The starting design is a 63-residue helical minibinder set against a bacterial dihydrofolate reductase, an enzyme of folate metabolism.

Target: MIIMIAAAAENNALGKDNNLLWHLPDDFKRFKQLTSGHHIIMGRKTFESFPKPLPNRTHIVITKQKDYHPEGCIVVGSMEEALSKVPPNEDTYIIGGGQIYELGMAFADKLDITKVHARFEADTFFPEINLHLWKMTENEFHPKDERHQYDFSFQTFVRK

Starting binder: MSFSSSSSSEQIRRYIRIFKELVSDPDLSDEDRKAAEKQFDELLAKGRPSGFPKVYFFLYQTI

In silico complex, binder last:
Amino acid sequence: MIIMIAAAAENNALGKDNNLLWHLPDDFKRFKQLTSGHHIIMGRKTFESFPKPLPNRTHIVITKQKDYHPEGCIVVGSMEEALSKVPPNEDTYIIGGGQIYELGMAFADKLDITKVHARFEADTFFPEINLHLWKMTENEFHPKDERHQYDFSFQTFVRK
Amino acid sequence: MSFSSSSSSEQIRRYIRIFKELVSDPDLSDEDRKAAEKQFDELLAKGRPSGFPKVYFFLYQTI
Repeated sequence: MIIMIAAAAENNALGKDNNLLWHLPDDFKRFKQLTSGHHIIMGRKTFESFPKPLPNRTHIVITKQKDYHPEGCIVVGSMEEALSKVPPNEDTYIIGGGQIYELGMAFADKLDITKVHARFEADTFFPEINLHLWKMTENEFHPKDERHQYDFSFQTFVRK
Repeated sequence: MSFSSSSSSEQIRRYIRIFKELVSDPDLSDEDRKAAEKQFDELLAKGRPSGFPKVYFFLYQTI
């Protein structure tokens, strides 16, 4: 399956100035658990935001930049090219950022969304989920606590 | 209307405390710790607290 995984606020905020807007340890651990052992598809800015490639994951980077050949990833020029390089019988995760999520919405079979129950000032947003096309099948609420400053929910959407 | 810079100082102190906890994890390799420390020190030197959550995201991917 092609799966988009994202954490987005109530106003669909993803980030600002190429930075995350929250510290949610349980969501960060969930991301590792879901994506480990899989191909992950991302934009150049997302790949460069990591101090190193993430362990135990195959990185595919979509960019129009010529001569972009960093270590630790497969560089492609489109979502179609990215999808041609992933194993057809395994899950593949689209991990952002905002432009990559916009490209991926047409190809995704499933959306794994962490909804952060707050609103944030942002310059990058997750695309609106059209509920005529997508059905929420899971919605697991997690209250804020000593380690989490915001309430959040793990939501799963599948195509109708 | 006034916005307090003390909330930024409190946020930075919270982020330093979180970072110290994460880099003390025995499952963290020396290589990954050094990579995270470099990025964390750069953010501290620049006074850019909004960048800290990405360092912690990375650390959780490696622990």

Most of the contact comes from the binder's third helix. Its F57 sits among the target's L20, F28, F31 and F50, while F58 lies against the target's P51 and K52. Farther along, Y60 rests on the target's P25, F28 and K29, and Q61 hydrogen bonds to the target's R57 and F28 backbone. The second helix offers E31 and D32 as salt bridge partners for the target's K52, and the first reaches the target's H23 and Q149. All structures and binding outcomes here are computed predictions, and none comes from an experiment. Each mutant is built on the running best and compared with it, and mutations use the binder's numbering.

The first mutant, F58N, is predicted to impair binding severely. The phenylalanine on the third helix covers the target's P51 and K52, and with asparagine there the model cannot place the binder with confidence. A proline ring and the carbon chain of a lysine make a greasy surface, which a small polar amide probably covers poorly.

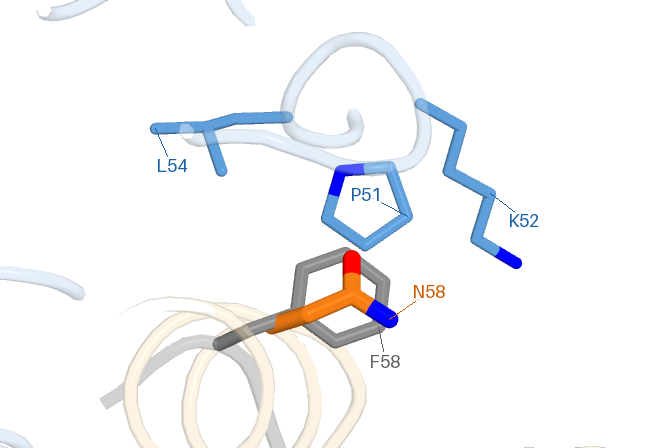
F58N beside the target's P51, K52 and L54, with the old side chain in gray, the new one in orange and target residues in blue. Throughout, dashed lines are the polar contacts of just the one model drawn; only those that persist from model to model count as bonds in the text.

R14Q, on the first helix, leaves predicted binding about where it was. The arginine touches and hydrogen bonds to the target's Q149, whereas the shorter glutamine finds no lasting partner. That polar contact seems to be worth little, perhaps because water can replace it. The starting design remains the running best.

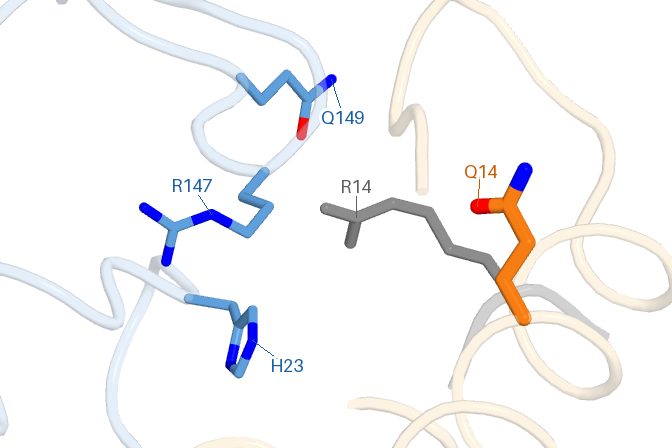
R14Q with the target's H23, R147 and Q149.

F58W is expected to enhance affinity. Tryptophan keeps the contacts with the target's P51 and K52, extends to its F50, and adds a hydrogen bond to its K52 backbone. The indole offers a broader face than phenylalanine and an NH to donate, which plausibly outweighs the loss of contacts from binder A35 to target K52 and binder K54 to target L20. Taken with the asparagine result, this suggests that the position favors a large aromatic ring. F58W becomes the running best.

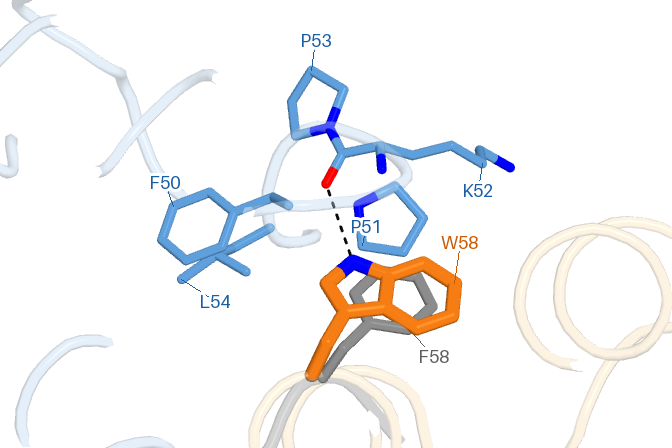
F58W among the target's F50, P51, K52, P53 and L54.

With S2L, the model sees no real change in binding. The position lies in the loop at the binder's N-terminus, where neither serine nor leucine holds on to the target. The mutation is not kept.

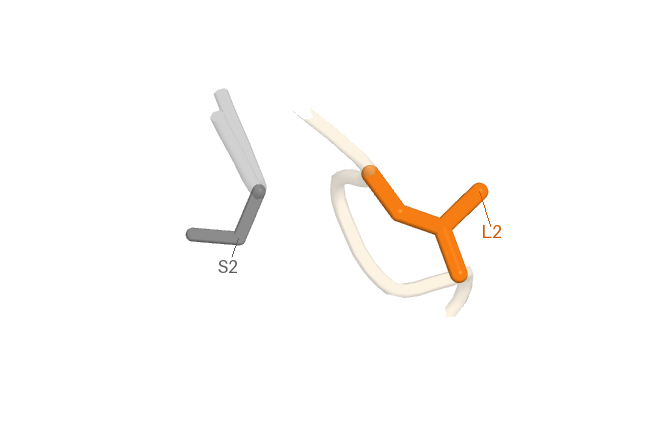
S2L, with the old binder overlaid on the new pose and no target residue near enough to draw.

S50F is about as likely to bind as the running best, by the model. This loop serine only grazes the target's N19 and L20. The mutant hydrogen bonds to target N19 through its own backbone, which needs no aromatic ring. Nearby, binder F52 gains contacts with the target's L20 and W22, while binder P53, K54 and Y56 each lose one. The exchange appears to come out even, and serine stays.

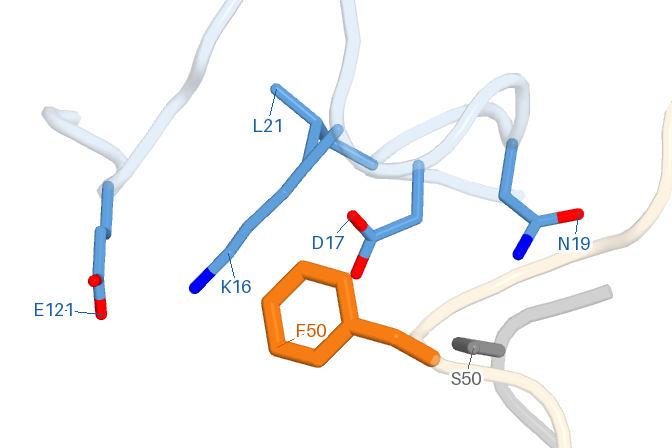
S50F near the target's K16, D17, N19, L21 and E121.

F57T is predicted to diminish binding sharply. Phenylalanine here fills the hydrophobic pocket lined by the target's L20, F28, F31 and F50, and the threonine mutant yields no reliable bound arrangement. Threonine is short, partly polar and a poor helix former, so it likely leaves the pocket unfilled and may unsettle the third helix too.

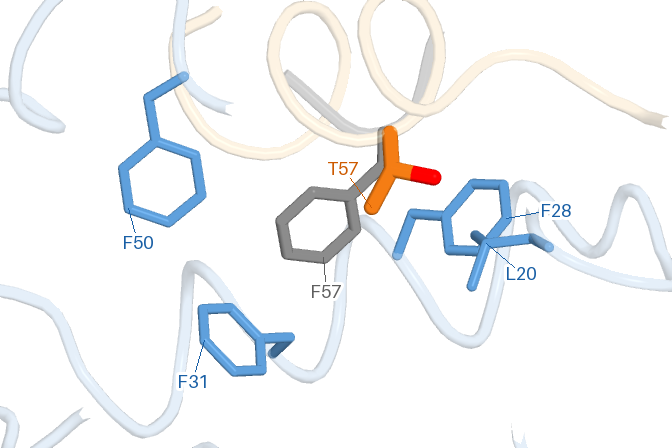
F57T with the target's L20, F28, F31 and F50.

P53G makes little difference to expected affinity. The proline, early in the third helix, leans on the target's W22, while glycine merely brushes its N19. Binder F52 takes over the W22 contact and forms a backbone hydrogen bond with target L20, which may compensate, though binder K54 loses its bonds to target N18. The running best keeps its proline.

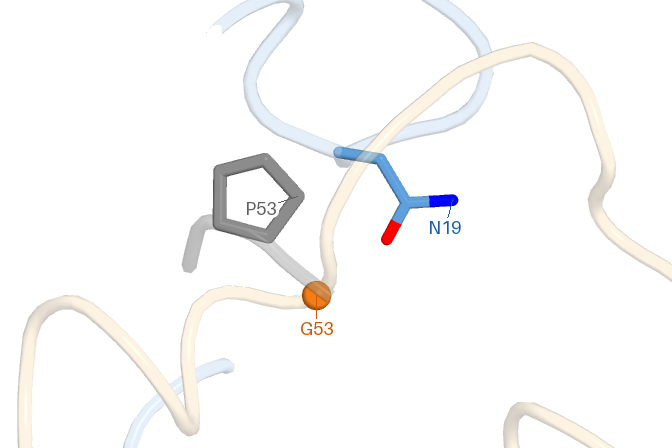
P53G next to the target's N19, with the old binder overlaid on the new pose.

At the binder's C-terminus, I63Y is expected to reduce affinity. Both residues hydrogen bond to the target's K32 through the main chain, so the ring adds no steady contact. The cost may lie elsewhere: although binder F52 and Q39 gain contacts, binder F57 loses touch with target L20, and P53 and K54 also give up contacts. The larger end residue could be shifting how the helix sits.

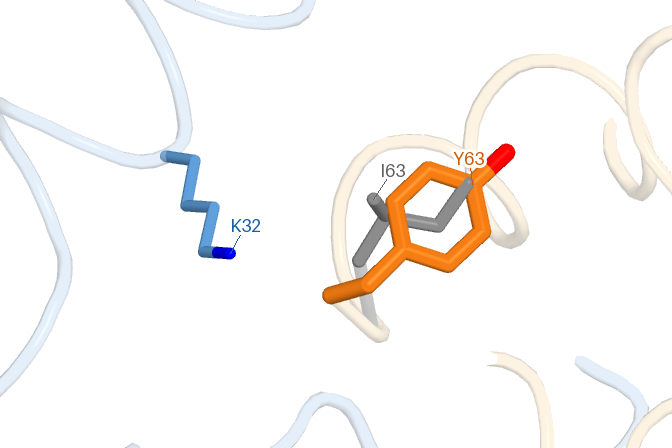
I63Y beside the target's K32.

The I18R mutant is less likely to bind, by the model. Isoleucine on the first helix lies against the target's H23, and so does arginine. Binder R14 no longer rests on target Q149, but R14Q suggests that this matters little. The contacts give no clear explanation, though a flexible, charged side chain may be a poorer partner for the histidine ring than a compact hydrophobic one.

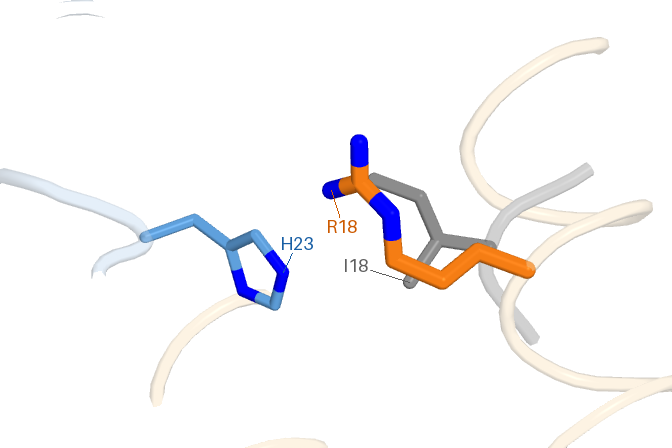
I18R against the target's H23.

R48D is predicted to improve binding. Neither residue at this loop position makes lasting contact with the target. The visible change is at binder K54, whose hydrogen bond to the target's N18 side chain gives way to one with N19, and which leaves target S49. That hardly accounts for the gain. One possibility is that trading a positive charge for a negative one suits a site bearing the target's K29, K32, K52 and R57. R48D joins F58W in the running best.

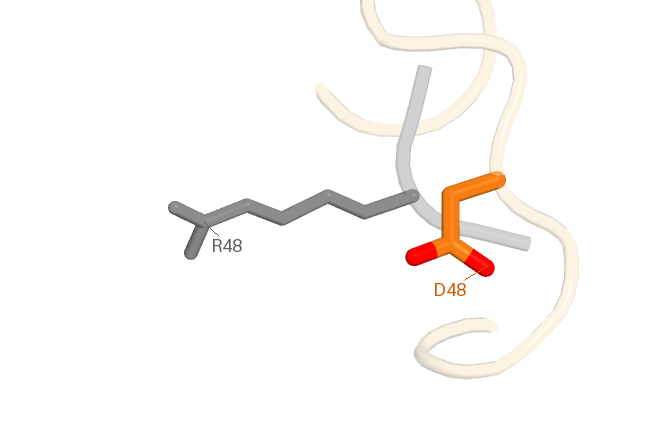
R48D, with no target residue close enough to be drawn.

Tried on this new background, S2L has no appreciable effect on predicted binding. The N-terminal position still makes no stable contact with either side chain. Binder K54 regains its touch on target L20, to no evident benefit, and the mutation is set aside.

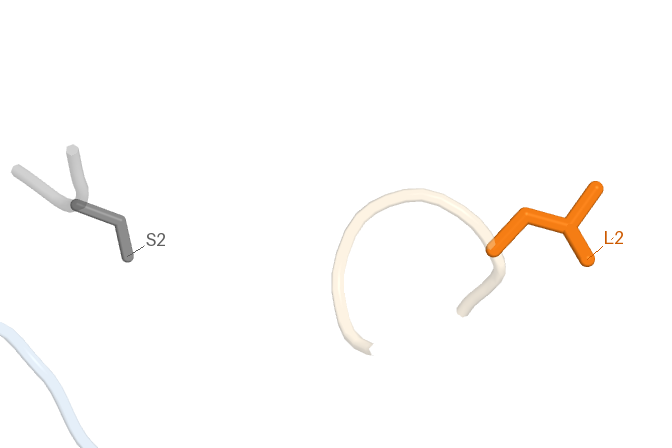
S2L with the old binder superposed on the new pose and no target residue within drawing range.

Y56I, on the third helix, is predicted to impair binding. Tyrosine rests against the target's H23, whereas isoleucine only skims H23 and F28. Binder K54 also swaps its hydrogen bond from target N19 to S49, and the second helix picks up contacts without rescuing the result. Being hydrophobic seems insufficient here, as the histidine probably calls for the reach and flat face of a ring.

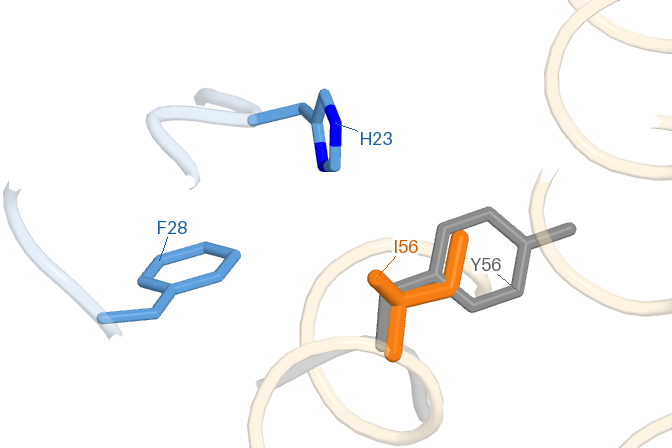
Y56I with the target's H23 and F28.

F57T, now alongside both F58W and R48D, is expected to reduce affinity drastically. Once more the ring between the target's L20, F28, F31 and F50 is gone, and the model settles on no trustworthy complex. The gain from R48D evidently cannot make up for this anchor.

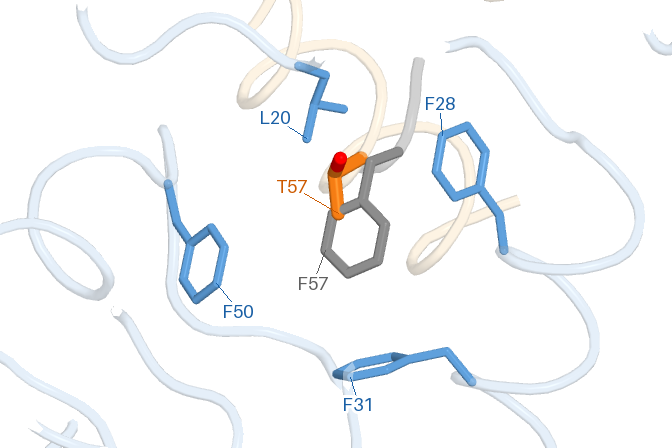
F57T shown against the target's L20, F28, F31 and F50.

For T62I, predicted affinity holds roughly steady. Threonine at the end of the third helix touches the target's P55, and isoleucine does the same. Both branch at the beta carbon, so a similar shape may be all this contact needs. Threonine is retained.

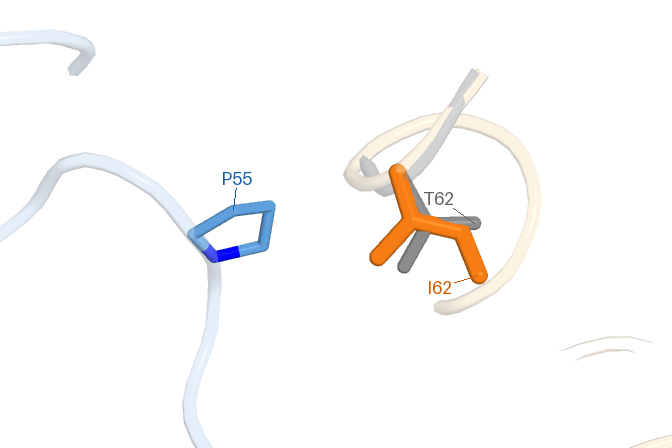
T62I beside the target's P55.

F57Y is predicted to diminish binding, though less than threonine at the same position. Tyrosine meets the same target residues as phenylalanine, L20, F28, F31 and F50, so the contacts alone don't explain the drop. The likely culprit is the hydroxyl, which enters a nonpolar pocket and gains no hydrogen bond to the target in return for shedding water.

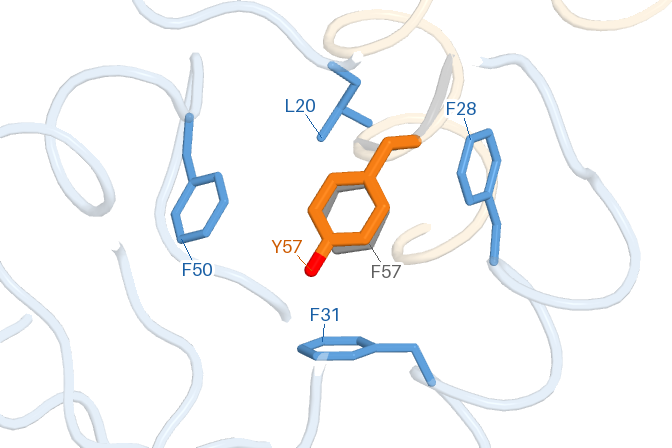
F57Y among the target's L20, F28, F31 and F50.

By the model, P53Y makes the binder less likely to bind. Proline touches only the target's W22, while tyrosine spreads across its L20, L21, W22 and H23, and binder K54 moves from target N19 back to N18. More contact need not mean a better fit. Since glycine was tolerated here, the trouble is probably bulk, with the ring crowding the target's loop.

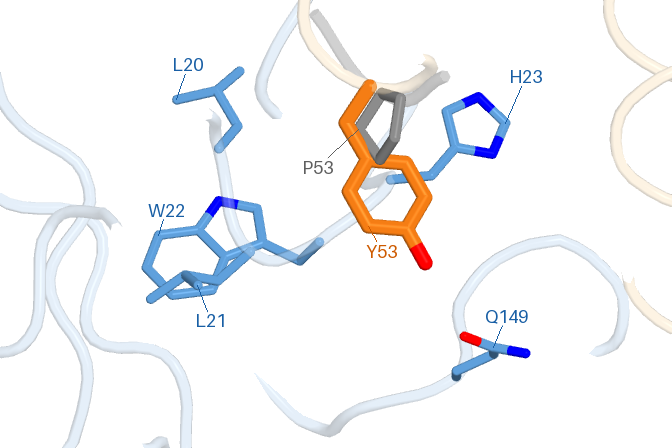
P53Y with the target's L20, L21, W22, H23 and Q149.

The best design overall carries F58W and R48D. It is predicted to bind far better than the starting design, and the model is confident in its interface.

Final binder: MSFSSSSSSEQIRRYIRIFKELVSDPDLSDEDRKAAEKQFDELLAKGDPSGFPKVYFWLYQTI

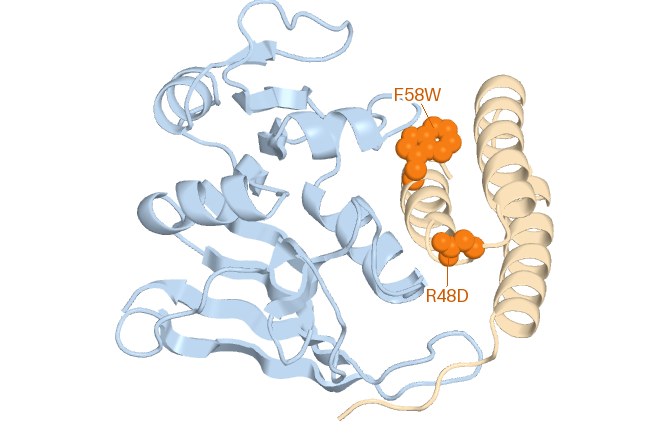
The final complex, with the target in pale blue, the binder in pale orange and the side chains that differ from the start as orange spheres.

Against this target, the predictions favor a helix anchored by neighboring aromatic residues. Binder position 57 does best with phenylalanine, a fully nonpolar ring for the pocket of target L20, F28, F31 and F50. Position 58 does best with tryptophan, which covers target F50, P51 and K52 and bonds to the backbone there. Around the target's H23, tyrosine is preferred at binder position 56 and isoleucine at 18. Aspartate is favored over arginine at 48, despite making no direct contact. Binder Y60, Q61 and the E31 and D32 salt bridges to target K52 persist in the final design, but were never mutated, so their worth is untested.

Above all, the predictions argue against small polar residues at binder positions 57 and 58. They also disfavor a hydroxyl on the ring at 57, tyrosine at 53 or 63, isoleucine at 56 and arginine at 18. Positions 2, 14, 50 and 62 accept the substitutions tried, with little predicted gain or loss.